Student: The target is a cysteine-rich CPCC domain-containing protein from Actinomycetes: MNSTIKFPCPCCGYVVHDDVGSYMICPVCWWEDDLIQLRWPTLRGGANKPSLVEVRKNYRSSGAYGSDPRIVSLTSSYEKIEEKEEGFRAVDVEKDNFEAEYDQLDPWPEDRSTLYWWRSTFWRL

The starting nanobody, numbered sequentially along its chain, is: QVQLVESGGGLVQAGGSLRLSCAASGYIEGIRLMGWFRQAPGKEREGVAAMFTGSDITLYADSVKGRFTISRDKGKNTVYLQMDSLKPEDTATYYCAALVHELGSGLEFQWGQGTQVTVSS

In silico complex, binder last:
């Protein structure tokens, strides 16, 4: 019940979730918070059909479901009370040292928040 | 894998009210959001109201804010749309929708068969 610590959506950076990899949908951008797609941001077909990288390339116009005009009336109406995490930026697969897709050489980090690539605590610096 | 059954549509005069119901069954564990969409003839289906699983967050299209209310049965997989102060421009087929996390295929919308709402002037 104690939810004093919140975690960011890795798609839009807004601090909305109660856990890392919560599998809840971000109310700002409708990205489902899938830990697999956070660890492997080029992976398609997780909880979300597009990869995190693909969604971020198209995010500007309408978030994770940006090409679906049926939901614009809903996503555009959300009045955010959450804040975007300071320092958040789009994933950069050339600089951010992510594992190759399907290449699990290391165990999962015990602290899953070290999967957030924009933080100084990123596990693969 | 999710079946959605709507009810409650009908003919009503402008200013009237209707209450739509949608019961979900099947793979309900995968549902991440339930909501209502509507489609008038010749127009694209558009979101009207939605409710996220596991939170109190509700969303409404601007055109229905203050007139429509989405709610759900506690502990049940039924959502409702209370529609008050209805206008002729609310005339449409109303579809219940669930956004479902399908293993191996990701989030997909599942749709009901639709219920007609007609608002006469």

Tutor: All structures and binding changes here are computed, not measured.

Student: Is the variant with isoleucine in place of binder Leu59 and tryptophan in place of Leu99 predicted to be better, worse or tied?

Tutor: Worse, so the starting design remains the current lead. In CDR2, Ile59 keeps target Leu74 and Tyr78 but loses Trp30. In CDR3, Trp99 keeps target Trp30 and trades Ile25 and Tyr65 for Ile71. Either swap could be responsible.

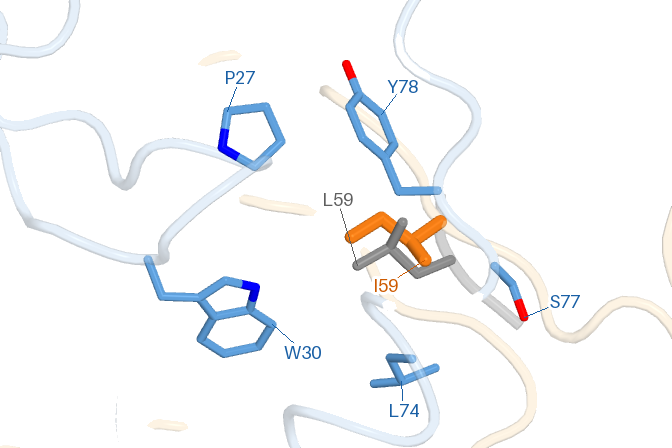
Isoleucine in place of Leu59 near target Trp30, Leu74 and Tyr78, with the old side chain gray, the new orange and the target's residues blue. Here and below, any dashes link polar atoms that lie close in one sampled model; the text goes by what most predictions agree on, which may be fewer bonds.

Student: Up, down or flat: predicted binding with valine in place of Leu59 and methionine in place of Phe109?

Tutor: Flat, so neither is kept. The shorter Val59 misses target Trp30, and CDR3's Met109 only grazes Trp30 and Ile71, whereas phenylalanine rests against Ile71. These thinner contacts don't explain the tie.

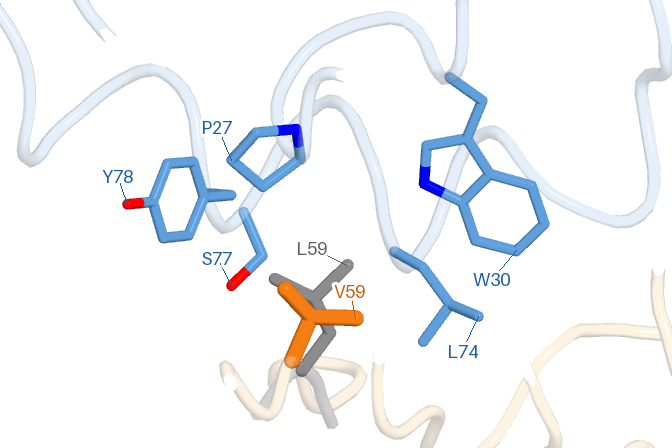
Valine in place of Leu59, near target Trp30, Leu74 and Tyr78.

Student: Does histidine in place of Phe52 tend to improve or spoil binding?

Tutor: It is predicted to spoil it badly. This CDR2 phenylalanine lies against target Ile25, Pro27 and Trp30. That greasy patch probably disfavors a more polar ring, though the variant has no reliable modelled placement.

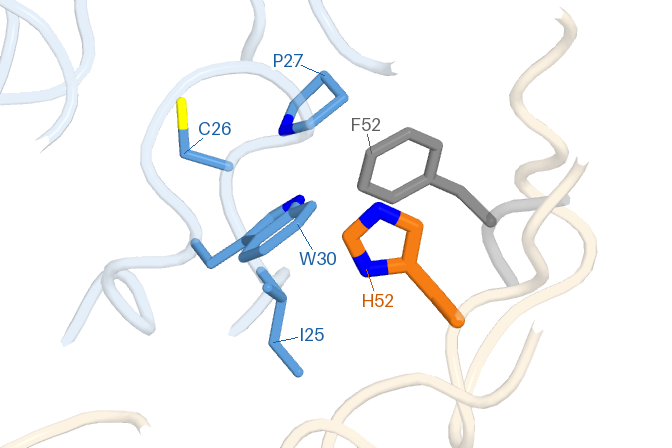
Histidine in place of Phe52, near target Ile25, Pro27 and Trp30.

Student: Would arginine in place of His101 be a gain or a loss?

Tutor: A predicted gain, making this the current lead. In CDR3, histidine touches target Tyr23 and Ala47 and hydrogen-bonds to Glu32. Arginine, longer and positively charged, forms a salt bridge with Glu32 and a hydrogen bond to Ala47's backbone. These may outweigh binder Glu108's lost bridge to target Lys49.

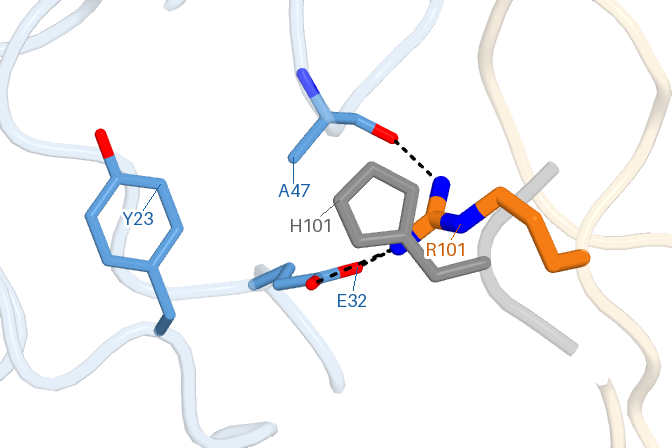
Arginine in place of His101, near target Tyr23, Glu32 and Ala47.

Student: True or false: aspartate in place of Gly104, with valine in place of Leu107, would favor binding.

Tutor: False; predicted binding falls sharply. Neither residue at 104 holds a steady contact, while position 107 shifts from target Ile25 to Tyr65. Their CDR3 neighbors lose target Gly45, Ala47 and Lys49, suggesting that the loop rearranges.

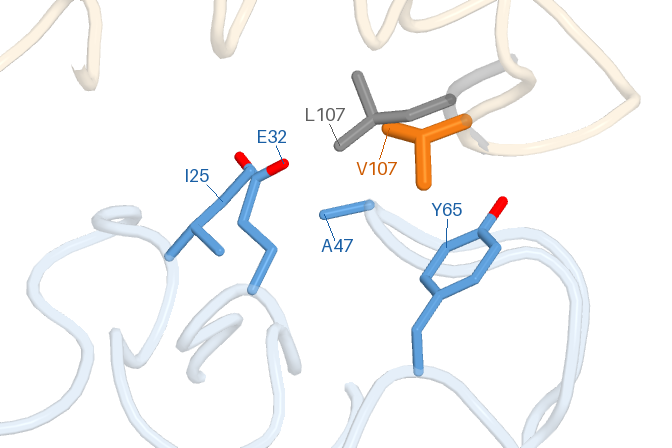
Valine in place of Leu107, near target Ile25, Ala47 and Tyr65.

Student: Might the variant with valine in place of Leu33 bind more poorly?

Tutor: No; similar binding is expected, and the current lead stays. This CDR1 leucine leans on target Trp30, whereas valine just brushes Trp30 and Ile25. A smaller aliphatic side chain seems tolerable.

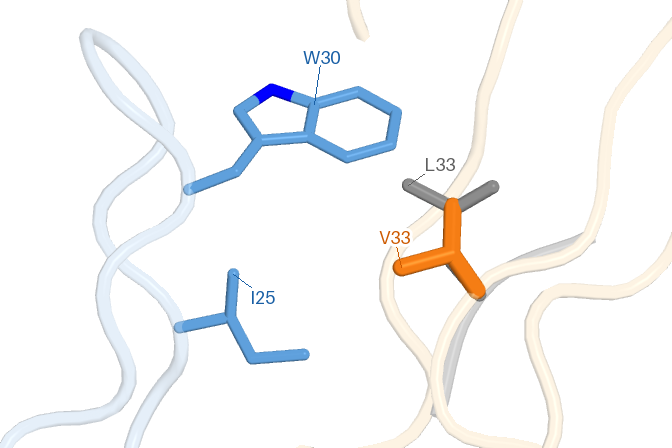
Valine in place of Leu33, near target Ile25 and Trp30.

Student: Better, worse or tied: tyrosine in place of Leu107?

Tutor: Worse, by prediction. Tyrosine retains leucine's contact with target Ile25 and adds a hydrogen bond to Glu32, so the contacts don't explain the decline.

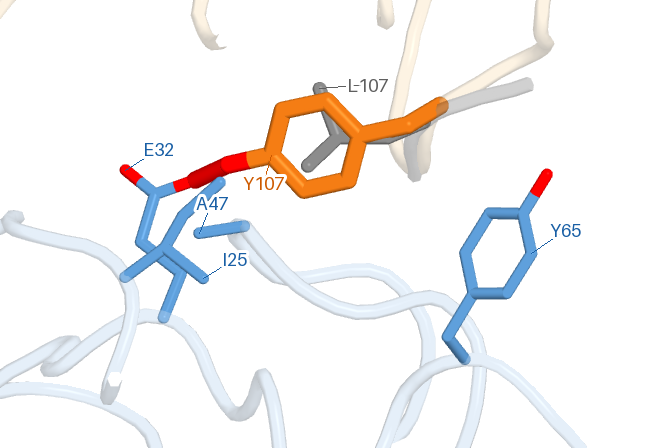
Tyrosine in place of Leu107, near target Ile25 and Glu32.

Student: Does binding go up, down or stay flat with phenylalanine in place of Arg101?

Tutor: Down, as modelled. The ring touches target Ala47 but can supply neither the hydrogen bond to its backbone nor the salt bridge with Glu32, which probably accounts for the drop.

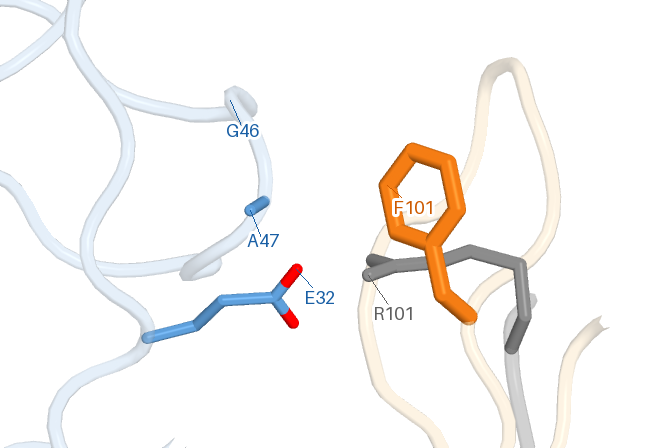
Phenylalanine in place of Arg101, near target Glu32 and Ala47.

Student: Does lysine in place of Arg101 improve binding or spoil it?

Tutor: It is expected to spoil it. Lysine keeps both links, to target Glu32 and Ala47, leaving the result unexplained by contacts. Perhaps arginine's broad guanidinium group spans those partners with better geometry.

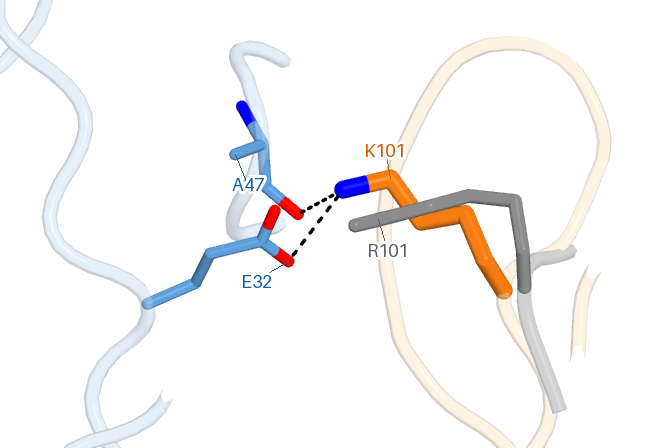
Lysine in place of Arg101, near target Glu32 and Ala47.

Student: Is leucine in place of Ile57, with asparagine in place of Arg101, a gain or a loss?

Tutor: A computed loss. In CDR2, Leu57 meets target Pro27 and Tyr78 as isoleucine does. Neutral Asn101 hydrogen-bonds to target Glu32 but gives up the salt bridge and the bond to Ala47. That is a plausible cause, though the swaps aren't separated.

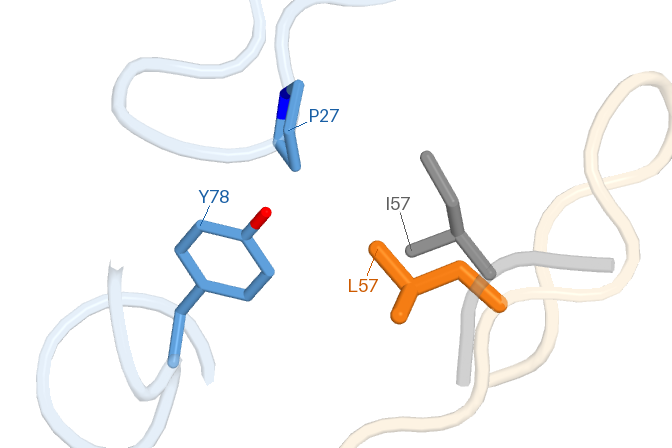
Leucine in place of Ile57, near target Pro27 and Tyr78.

Student: True or false: phenylalanine in place of Leu33 would favor binding.

Tutor: False; it is predicted to disfavor it. Either side chain contacts target Trp30, but binder Phe109 now loses its own contact there. The larger ring may crowd this spot.

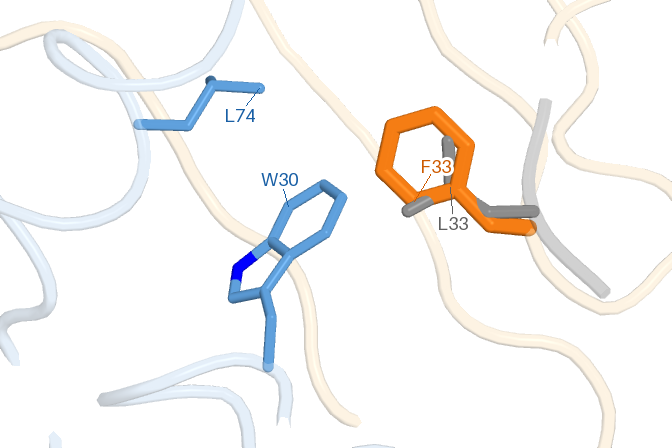
Phenylalanine in place of Leu33, near target Trp30 and Leu74.

Student: Might isoleucine in place of Leu33, with phenylalanine in place of Leu59, weaken binding?

Tutor: No; better binding is expected, and both join Arg101 in the current lead. Ile33 keeps target Trp30 and adds Ile25. Phe59 keeps target Trp30, Leu74 and Tyr78 and adds Pro27. Fuller coverage of this hydrophobic surface probably helps, but neither swap can take sole credit.

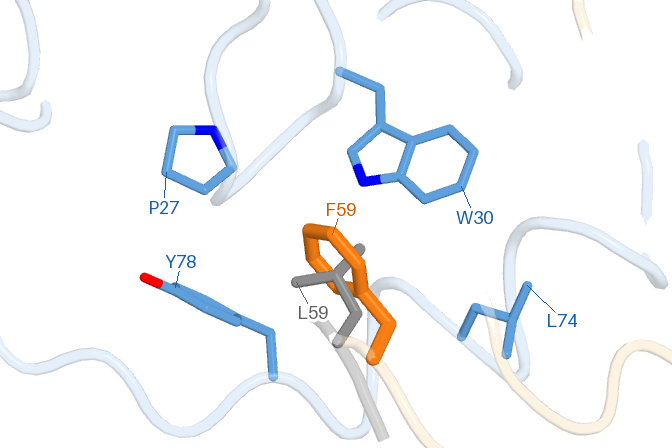
Phenylalanine in place of Leu59, near target Pro27, Trp30, Leu74 and Tyr78.

Student: How would you tag glycine in place of Ser105 plus isoleucine in place of Leu107: better, worse or tied?

Tutor: Worse, as computed. Serine sits against target Gly45, while glycine only skims that loop. Position 107 still contacts target Tyr65, but binder Arg101 loses its hydrogen bond to target Ala47. A looser CDR3 is one possible reason.

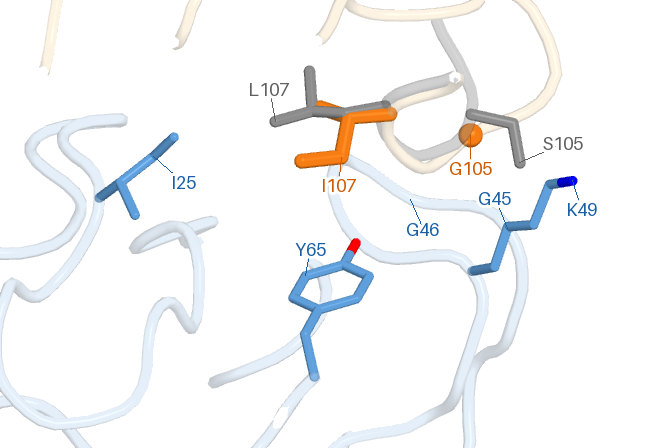
Glycine in place of Ser105 and isoleucine in place of Leu107, near target Gly45 and Tyr65.

Student: Up, down or flat: isoleucine in place of Leu99 with lysine in place of Phe109?

Tutor: Far down in predicted binding. In the current lead, Leu99 lightly touches target Trp30 and Ile71, and Phe109 lies against target Arg70 and Ile71. Lysine may be repelled by Arg70, but the variant's structure is too uncertain to tell.

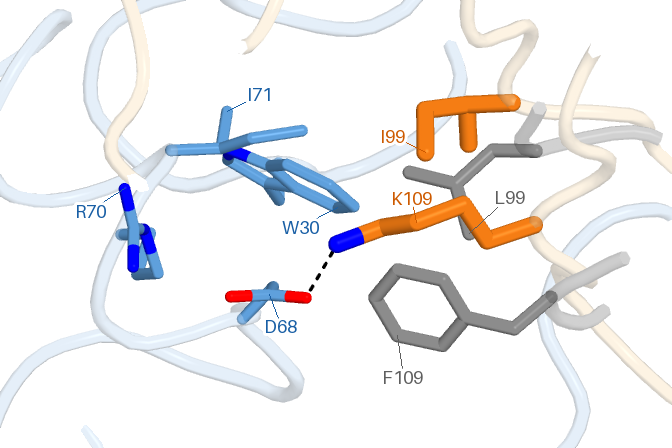
Isoleucine in place of Leu99 and lysine in place of Phe109, near target Trp30, Arg70 and Ile71.

Student: Would threonine in place of Arg32 improve or spoil binding?

Tutor: Spoil it severely, the prediction says. This CDR1 arginine pairs with target Glu32, hydrogen-bonds to Tyr23's backbone and touches Ile25. Short, neutral threonine keeps only Ile25, suggesting that reach and charge matter.

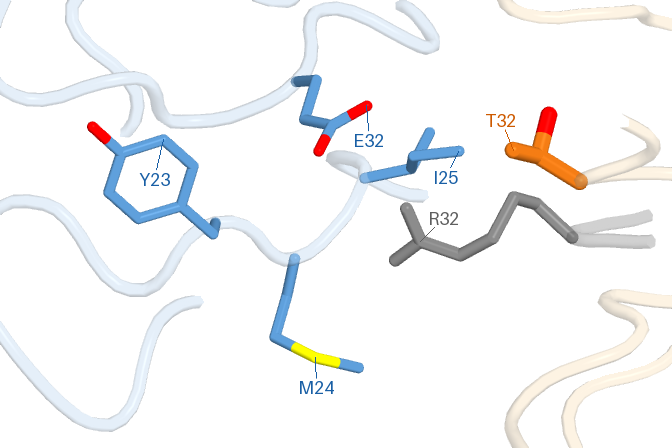
Threonine in place of Arg32, near target Tyr23, Ile25 and Glu32.

Student: Gain or loss: asparagine in place of Phe109?

Tutor: A large predicted loss. Asparagine leaves target Arg70 and Ile71 to hydrogen-bond with Asp68, and binder Phe59 loses target Trp30. The polar link apparently cannot replace the ring's nonpolar surface.

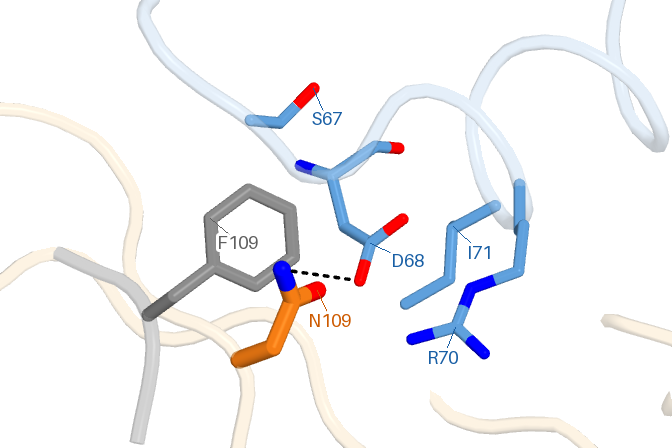
Asparagine in place of Phe109, near target Asp68, Arg70 and Ile71.

Student: Which design is best overall?

Tutor: The one carrying Ile33, Phe59 and Arg101, with a confidently modelled interface and far better predicted binding than the start: QVQLVESGGGLVQAGGSLRLSCAASGYIEGIRIMGWFRQAPGKEREGVAAMFTGSDITFYADSVKGRFTISRDKGKNTVYLQMDSLKPEDTATYYCAALVRELGSGLEFQWGQGTQVTVSS

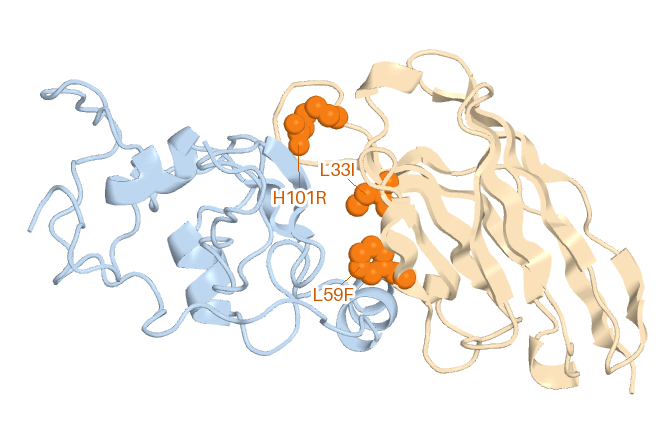
The whole final complex, target pale blue and binder pale orange, with binder Ile33, Phe59 and Arg101 as orange spheres.

Student: What does this target want from a binder?

Tutor: The predictions favor arginines at binder positions 32 and 101, each pairing with target Glu32 and bonding to nearby target backbone. They favor hydrophobic cover over target Ile25, Pro27 and Trp30, supplied by binder Phe52 and the combination of Ile33 and Phe59. Position 109 appears to need a sizeable nonpolar side chain beside target Ile71.

They argue against polar replacements at binder positions 52 and 109, phenylalanine at 33, and replacing either arginine, even with lysine at 101. They also favor leaving Gly104, Ser105 and Leu107 alone, since every variant altering that stretch of CDR3 fares worse.